# Nanobody variants against a Flavobacteriales DUF3298 domain-containing protein

Target sequence: MKKIILILSVISTLVLSCNKTGSMQETDAEKTTKTTAEPQPFTVDSLSVNDSTKINPKITVAFKSKILIFPTLKDKPLLDSIYSIENIRLDHYDSKSLLSALKKKQENYFKENKEVANDIPMDYEQTWSENSDMKVFSQENDLLTIKYTGDGFTGGAHGYYYEYYKVFDLKNKKTMQLADVLVAPESDIWKRALWDNFIKNDSGKGQAEMLLVKEISPNDNFYFDRNNLYFLYNQYEIAAYAAGPILIKIPISDVKVMLKPEFKERMGIK

Starting nanobody, numbered sequentially along its chain: QVQLQESGGGLVQAGGSLRLSCAASGSTDNIKGMGWYRQAPGKQREFVAISYSVATDYAGSVKGRFTISRDNAKNTVYLQMNSLEPEDTAVYYCNVQKPISEYWGQGTQVTVSA

In silico complex, binder last:
Amino acid sequence: MKKIILILSVISTLVLSCNKTGSMQETDAEKTTKTTAEPQPFTVDSLSVNDSTKINPKITVAFKSKILIFPTLKDKPLLDSIYSIENIRLDHYDSKSLLSALKKKQENYFKENKEVANDIPMDYEQTWSENSDMKVFSQENDLLTIKYTGDGFTGGAHGYYYEYYKVFDLKNKKTMQLADVLVAPESDIWKRALWDNFIKNDSGKGQAEMLLVKEISPNDNFYFDRNNLYFLYNQYEIAAYAAGPILIKIPISDVKVMLKPEFKERMGIK
Amino acid sequence: QVQLQESGGGLVQAGGSLRLSCAASGSTDNIKGMGWYRQAPGKQREFVAISYSVATDYAGSVKGRFTISRDNAKNTVYLQMNSLEPEDTAVYYCNVQKPISEYWGQGTQVTVSA
Repeated sequence: MKKIILILSVISTLVLSCNKTGSMQETDAEKTTKTTAEPQPFTVDSLSVNDSTKINPKITVAFKSKILIFPTLKDKPLLDSIYSIENIRLDHYDSKSLLSALKKKQENYFKENKEVANDIPMDYEQTWSENSDMKVFSQENDLLTIKYTGDGFTGGAHGYYYEYYKVFDLKNKKTMQLADVLVAPESDIWKRALWDNFIKNDSGKGQAEMLLVKEISPNDNFYFDRNNLYFLYNQYEIAAYAAGPILIKIPISDVKVMLKPEFKERMGIK
Repeated sequence: QVQLQESGGGLVQAGGSLRLSCAASGSTDNIKGMGWYRQAPGKQREFVAISYSVATDYAGSVKGRFTISRDNAKNTVYLQMNSLEPEDTAVYYCNVQKPISEYWGQGTQVTVSA
């Protein structure tokens, strides 16, 4: 796994200074300009809240969440997409506004669970919790991949867990969709590739016995690198809860002719 | 901010049938899964059935007797319960799953008499 540490080098002046090939230092008037794709330091900060409260004698509710801040990213539609899975939508995504939104989510979580807890007699102590994390998974070729994870437990038979990925094209200011990567995403070719790679990846794990579906289609929970496509299926999405999340890795070499030409060019494939 | 309202519970003799429904309202965009859990007195909630995207799953104890179905246009999930047994007696709770959150209804009582 490529280390997030490389991406979290928020003091990475290497990027700030890394336009050394910069397009050939064309004129003195252009020495300080960055109009020729010169790297800017892409800094990422974070905010977190972590609090709990006893809402009655038997139940403590806890809410922990970390979200990212992107000081150098200004495109509002892209920021809206980045934070949409967190159910945060703001006019401005500065640290004060983001912290306020995160605290409001926490307050609502406590309020809603206090109302639910009033109707439930309990004969033992419990902690109900919601935990979430947002991190830079990777950044290459002006493509930012963000991983969103979380879990929770509200007195049920089991907790829940989720893992989501989104890939953001910082150059074209858009969220990458299946159609930007795959030729004919609904094709049986992709269903076959997913099935075959699921079976190959499942050797010894026993997830195949827990499938709830007869075929696997590409979902919108995907990411990629130069060597592989990755599709993550959360619990219940294609298999029973006990199977856990299912990650299907497809080697790009196996599906190269079914990738969009623009995607292959962007990733330096071929 | 999803509100769930269950209905359809009641008293039935063993071998009988009931149909539960649960309607979701409020922020109902992007619902991924809708399902049913149940809780007998003094016990924790247990899984009964779920409809999640294109997949459906059941607890082993109800498989073949219960059928979950879903009307996505109305954000409503149903549980058809056939061949009911006294062990099915419980409060039945609707559960809705969005990408990063879940929501619970207030429950509907099902009582199966011998």

All structures and binding changes described here are computed predictions, not experimental observations.

## The CDR2 and CDR3 loops

The first variant puts isoleucine in place of the nanobody's Thr56, a CDR2 residue that only grazes target Leu212. Binding is predicted to stay about the same, so the starting design remains the current lead. Isoleucine also just brushes Leu212, which suggests that extra hydrophobic bulk has little to rest against here.

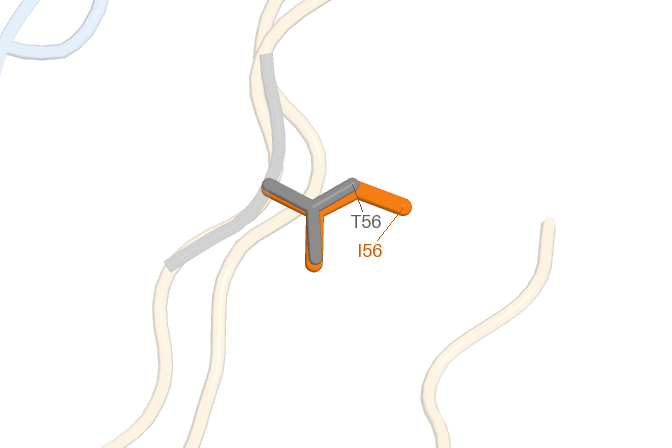
Isoleucine (orange) in place of Thr56 (gray), with no target residue, blue in other close-ups, near enough to be drawn. Throughout, dashed lines are the polar contacts of just the one model drawn; only those that persist from model to model count as bonds in the text.

The next variant has lysine in place of Ser53 in CDR2 and, in CDR3, leucine in place of Pro99, asparagine in place of Ile100 and arginine in place of Glu102. Ser53 has no lasting target contact. Pro99 packs against target Tyr164 and hydrogen-bonds to it through the backbone, Ile100 lies against target Ile85, Glu86 and Tyr162, and Glu102 rests on target Tyr160. Together the substitutions are predicted to improve binding, and this variant becomes the current lead.

Lys53 forms a salt bridge with target Glu237, while Leu99 spreads over target Ile85, Tyr162 and Tyr164. Asn100 stays on Tyr162 and hydrogen-bonds to target Asn87 and the Ile85 backbone, and Arg102 stays on Tyr160. The nanobody's Gln1 also gains a hydrogen bond to target Glu112. The charge pair and broader packing are plausible contributors, but this variant cannot separate them.

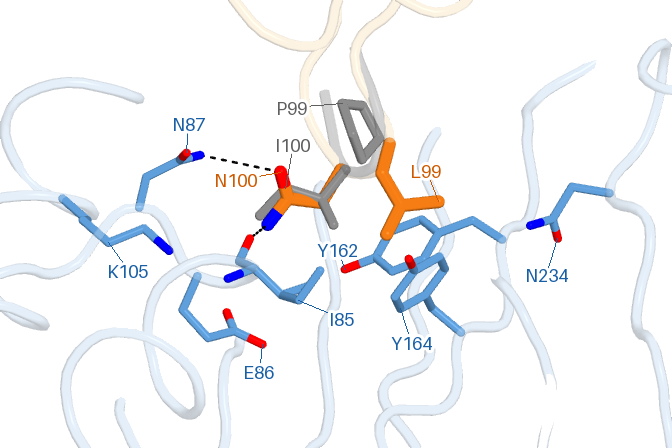
Leucine in place of Pro99 and asparagine in place of Ile100, with target Ile85, Glu86, Asn87, Tyr162 and Tyr164.

Arginine then goes in place of Gln97, a CDR3 residue with no consistent target contact. This is predicted to impair binding severely and is not kept. Arg97 reaches target Tyr236, and the nanobody's Gln1 loses its bond to Glu112. A long, charged side chain may crowd a tyrosine that the nanobody already covers, so an added contact need not be an asset.

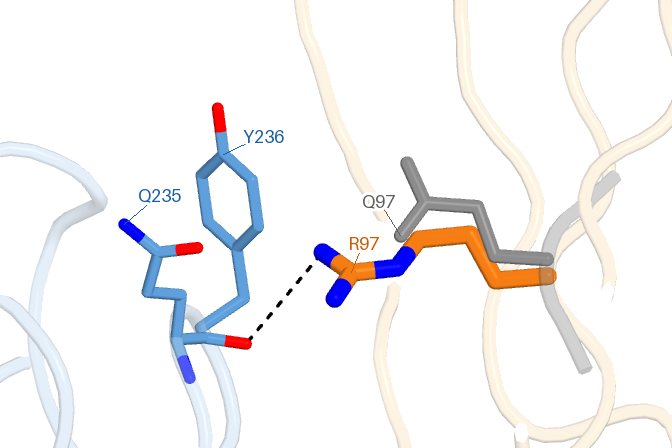
Arginine in place of Gln97, with target Gln235 and Tyr236.

Another variant has asparagine in place of Lys53, the salt-bridge partner of target Glu237. The prediction is impaired binding, so lysine stays. Shorter and uncharged, asparagine hardly reaches Glu237, and the Gln1 hydrogen bond again disappears. Losing the charge pair is the likely cost.

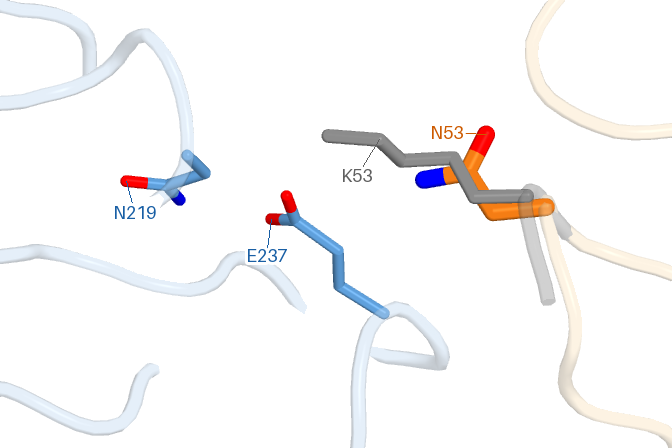
Asparagine in place of Lys53, with target Asn219 and Glu237.

The following variant combines valine in place of Ile50, leucine in place of Asp57, phenylalanine in place of Leu99 and serine in place of Asn100. In CDR2, Ile50 contacts target Tyr236, and Asp57 contacts both Leu212 and Tyr236. In CDR3, Leu99 and Asn100 cover the target patch around Ile85 and Tyr162. The set is predicted to impair binding sharply and is dropped. No reliable bound arrangement emerges, so there are no new contacts to read and no single substitution to blame.

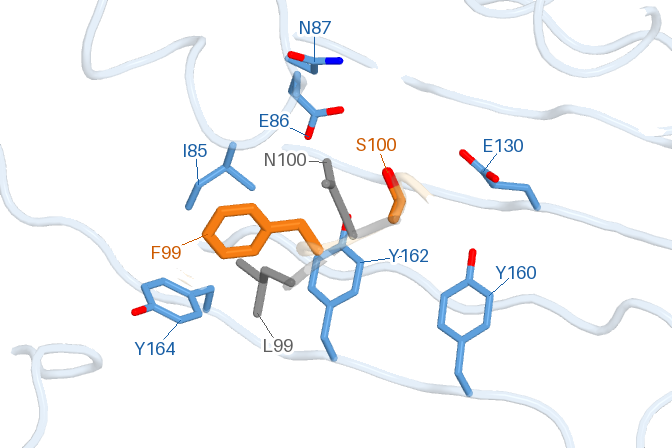
Phenylalanine in place of Leu99 and serine in place of Asn100, with target Ile85, Asn87, Tyr162 and Tyr164.

## CDR2 beside target Tyr236 and Glu237

The nanobody's Tyr52 lies against target Tyr236 and Glu237. With phenylalanine in place of Tyr52, binding is predicted to be impaired, and the current lead stands. The ring still touches both target residues, but neighboring Lys53 loses its packing and salt bridge with Glu237. Since only a hydroxyl is removed, that group may help position the loop for the charge pair.

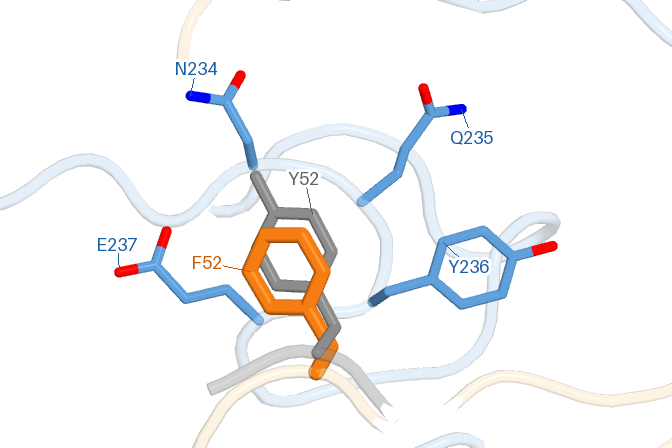
Phenylalanine in place of Tyr52, with target Gln235, Tyr236 and Glu237.

Leucine in place of Tyr52 offers the same two target residues a branched, aliphatic side chain. A large impairment of binding is predicted, and tyrosine stays. The nanobody can no longer be placed on the target with confidence. Comparison with phenylalanine suggests that a flat aromatic ring matters here beyond hydrophobicity alone.

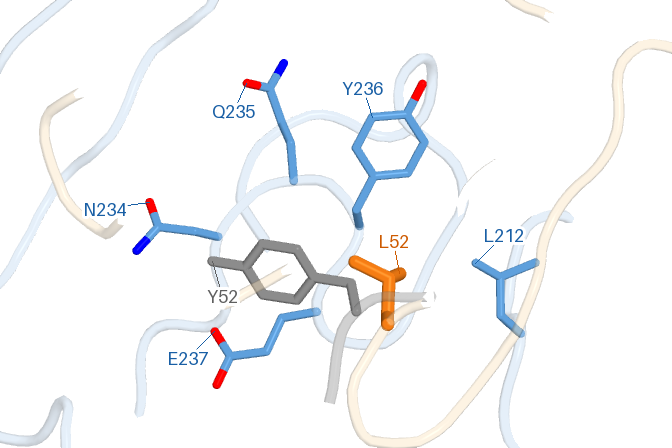
Leucine in place of Tyr52, with target Leu212, Tyr236 and Glu237.

The next variant carries tyrosine in place of Lys53, phenylalanine in place of Ala55, lysine in place of Asp57 and valine in place of Leu99. Lys53 pairs with target Glu237, Ala55 and Asp57 rest on target Leu212, and Leu99 contacts target Ile85, Tyr162 and Tyr164. This combination is predicted to impair binding greatly and is set aside. Its bound geometry is uncertain. Removing the lysine at 53 while enlarging the side chains beside Leu212 could be responsible, though the effects are not separable.

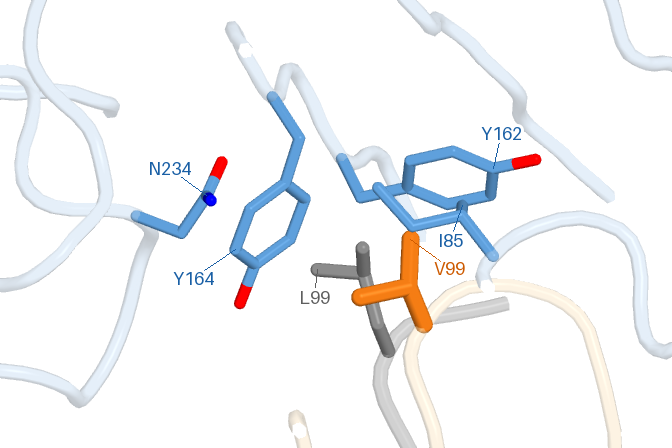
Valine in place of Leu99, with target Ile85, Tyr162 and Tyr164.

## CDR3, CDR1 and the target's tyrosine-rich strand

In CDR3, phenylalanine goes in place of Arg102, which leans on target Tyr160. The substitution is predicted to impair binding, so arginine stays. Phenylalanine also packs against Tyr160, and the contacts alone do not explain the difference. Arginine's positive charge may suit the tyrosine ring or this exposed edge better.

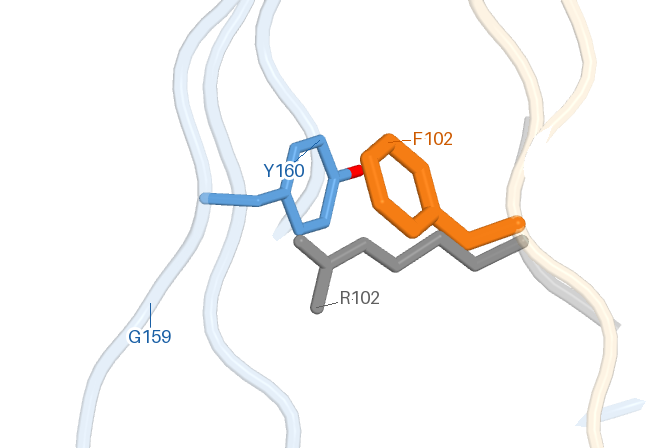
Phenylalanine in place of Arg102, with target Gly159 and Tyr160.

In CDR1, leucine goes in place of Lys32, which makes no stable contact with the target. Binding is predicted to improve, and the variant becomes the current lead. Leucine makes no stable contact either, so direct interactions do not account for the gain. An indirect effect on the nanobody's loops is possible.

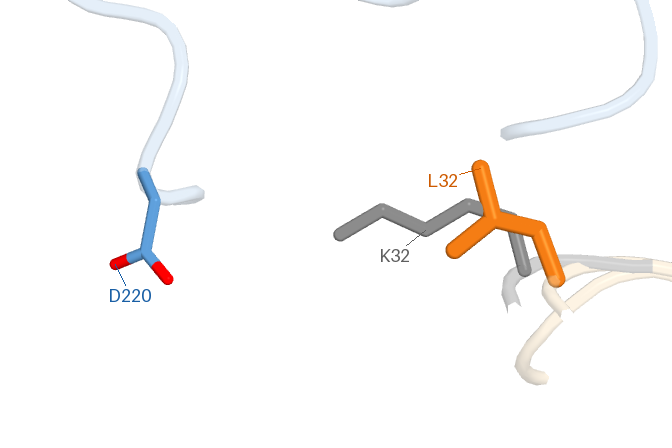
Leucine in place of Lys32, with target Asp220.

The next variant brings serine in place of Asp57, arginine in place of Leu99, lysine in place of Asn100 and alanine in place of Ser101. Asp57 touches target Leu212, Leu99 and Asn100 sit on the patch around target Ile85 and Tyr162, and Ser101 skims target Tyr160. The predicted impairment of binding is severe, and none of these is carried forward. No trustworthy complex results. Adjacent positive charges may be poorly suited to that largely hydrophobic patch, but neither is tried alone.

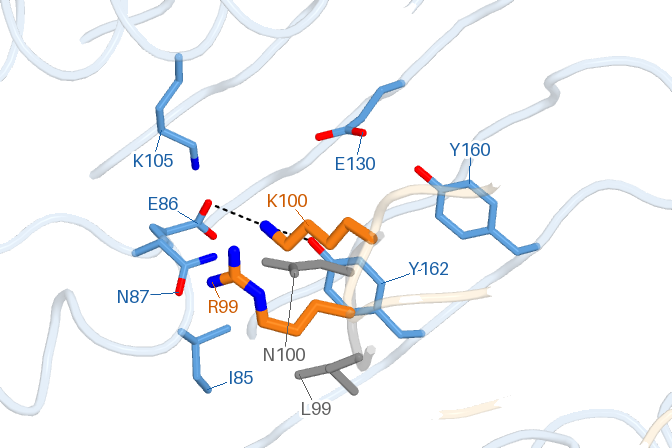
Arginine in place of Leu99 and lysine in place of Asn100, with target Ile85, Glu86, Tyr160 and Tyr162.

Another combination uses serine in place of Ile50, proline in place of Ala55, phenylalanine in place of Leu99 and histidine in place of Arg102. The outgoing residues contact, respectively, target Tyr236, Leu212, the Ile85 patch and Tyr160. Binding is predicted to be heavily impaired, leaving the current lead unchanged. Again the nanobody has no dependable placement. Serine offers less packing surface and proline constrains the backbone, but any of the substitutions could contribute.

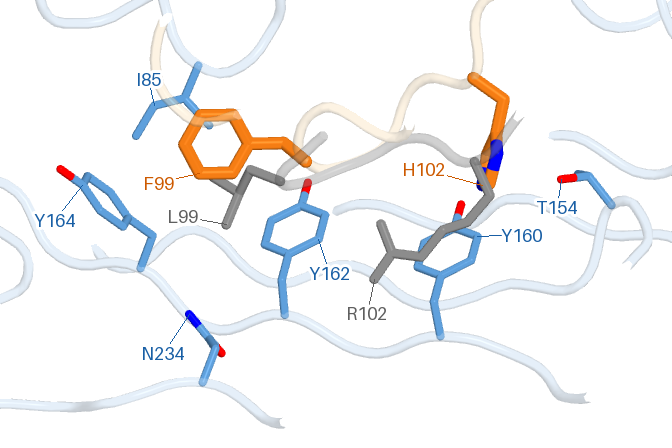
Phenylalanine in place of Leu99 and histidine in place of Arg102, with target Ile85, Tyr160, Tyr162 and Tyr164.

Isoleucine in place of Asn100 restores the starting residue. In the current lead, the asparagine hydrogen-bonds to the backbone of target Ile85 and packs against Tyr162. The reversal is predicted to improve binding and becomes the current lead. Ile100 contacts target Ile85, Glu86 and Tyr162, and the nanobody's Ser101 gains a hydrogen bond to target Asn87, while Leu99 gives up Ile85 and Tyr162. Hydrophobic packing seems to serve this spot better than asparagine's hydrogen bond. An improved combination can thus carry a substitution that is worth undoing.

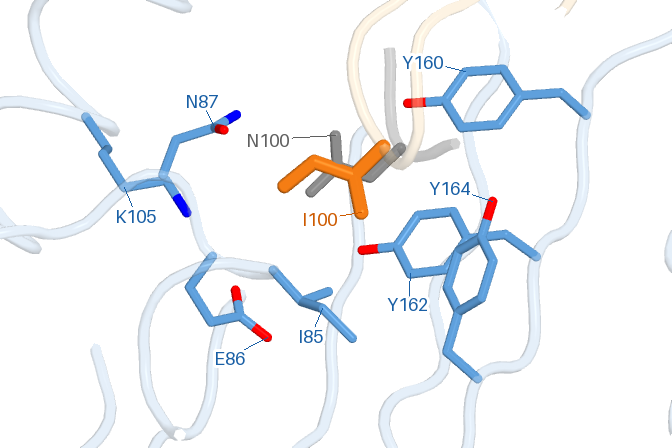
Isoleucine in place of Asn100, with target Ile85, Glu86, Asn87 and Tyr162.

## Around target Glu237, Leu212 and Tyr160

Histidine in place of Tyr52 sets a smaller, polar ring beside target Tyr236 and Glu237, which the tyrosine touches. It is predicted to impair binding and is not retained. Histidine keeps both contacts, but the nanobody's Lys53 parts from Glu237, as it does with phenylalanine. A ring appears sufficient to keep the nanobody seated, while the full tyrosine seems needed to support the salt bridge.

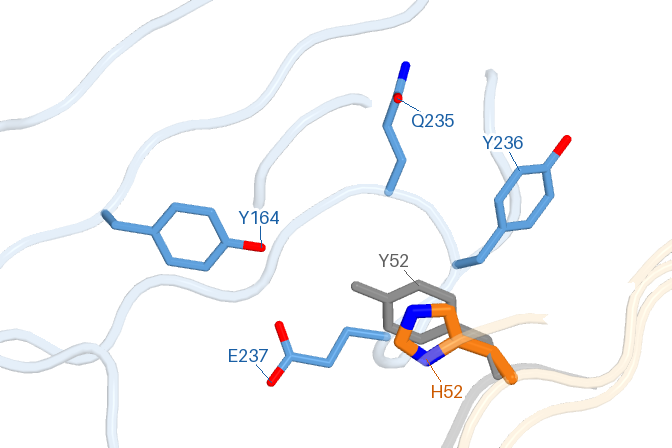
Histidine in place of Tyr52, with target Tyr164, Tyr236 and Glu237.

Valine in place of Thr56 exchanges a hydroxyl for a methyl group on a residue that scarcely meets target Leu212. Predicted binding is essentially unchanged, and threonine stays. Valine's contact is just as faint, consistent with a peripheral position.

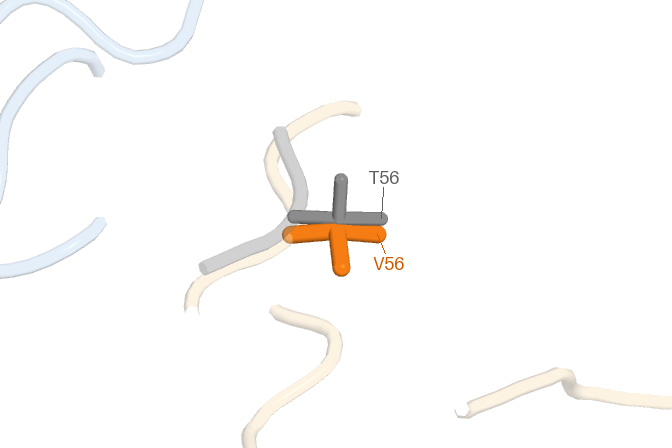
Valine in place of Thr56, with no target residue near enough to be drawn.

With leucine in place of Arg102, the residue resting on target Tyr160, the prediction is impaired binding, and arginine is kept. Leucine still contacts Tyr160, but the nanobody's Ser101 loses its hydrogen bond to target Asn87. Both hydrophobic replacements fall short, suggesting that arginine's charge or reach adds something beyond packing.

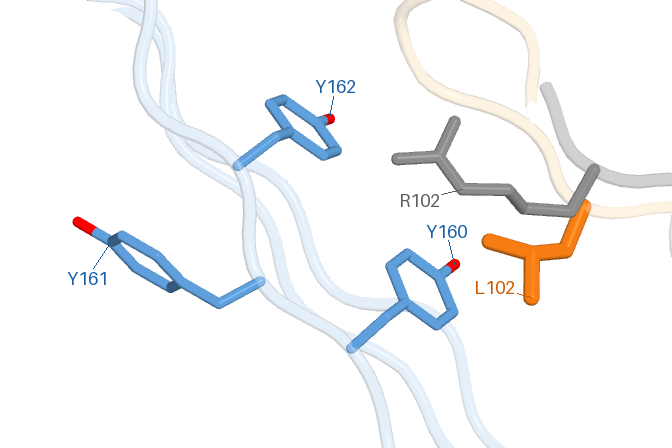
Leucine in place of Arg102, with target Tyr160, Tyr161 and Tyr162.

A further variant has glutamine in place of Leu32, phenylalanine in place of Tyr52, serine in place of Asp57 and valine in place of Leu99. Leu32 now grazes target Tyr164, which Leu99 engages through packing and a backbone hydrogen bond. Tyr52 contacts target Tyr236 and Glu237, and Asp57 contacts Leu212 and Tyr236. The set is predicted to impair binding strongly and is discarded.

Gln32 hydrogen-bonds to Tyr164, and Phe52 and Ser57 keep their predecessors' partners. Val99 touches Ile85 and Tyr164 but lacks the backbone bond. Phe52 is already unfavorable alone and probably contributes, though the contacts do not explain the size of the loss.

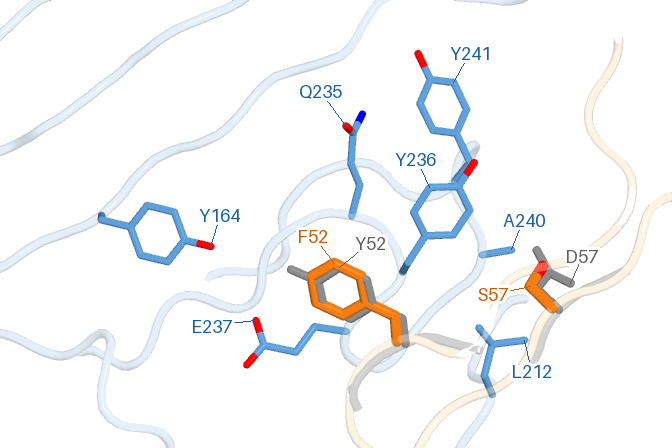
Phenylalanine in place of Tyr52 and serine in place of Asp57, with target Leu212, Tyr236, Glu237 and Tyr241.

## The resulting complex

The best design overall is the current lead: QVQLQESGGGLVQAGGSLRLSCAASGSTDNILGMGWYRQAPGKQREFVAISYKVATDYAGSVKGRFTISRDNAKNTVYLQMNSLEPEDTAVYYCNVQKLISRYWGQGTQVTVSA

Relative to the start, it has leucine in place of Lys32, lysine in place of Ser53, leucine in place of Pro99 and arginine in place of Glu102. These are predicted to improve binding greatly, and the interface is modelled with confidence. The framework contributes too: Gln44 hydrogen-bonds to target Tyr124, Arg45 forms a backbone hydrogen bond with target Ala157, and Phe47 rests on target Tyr236.

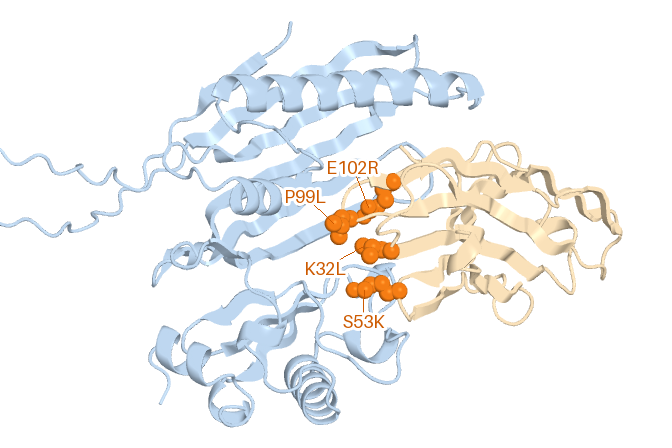
The whole complex, with the target pale blue, the nanobody pale orange and side chains that differ from the start as orange spheres.

## What this target wants from a binder

Around target Tyr236 and Glu237, the predictions favor tyrosine at nanobody position 52 for its ring and apparent support of the loop, and lysine at 53 for a salt bridge. Ile50, Ala55 and Asp57 complete the packing on Tyr236 and Leu212, although they are varied only in combinations.

Along the target's Tyr160, Tyr162 and Tyr164, the predictions favor hydrophobic isoleucine over asparagine at 100 and arginine over phenylalanine or leucine at 102. Leu99 and Ser101 supply hydrogen bonds to Tyr164 and Asn87, but neither is varied alone. Leucine is favored over lysine at 32 for unclear reasons, and position 56 tolerates threonine, valine or isoleucine.

The predictions argue against arginine at 97, against replacing Tyr52, especially with leucine, and against giving up the charge at 53 or 102. Changing several established contacts at once is also risky, usually bringing a large predicted loss of binding.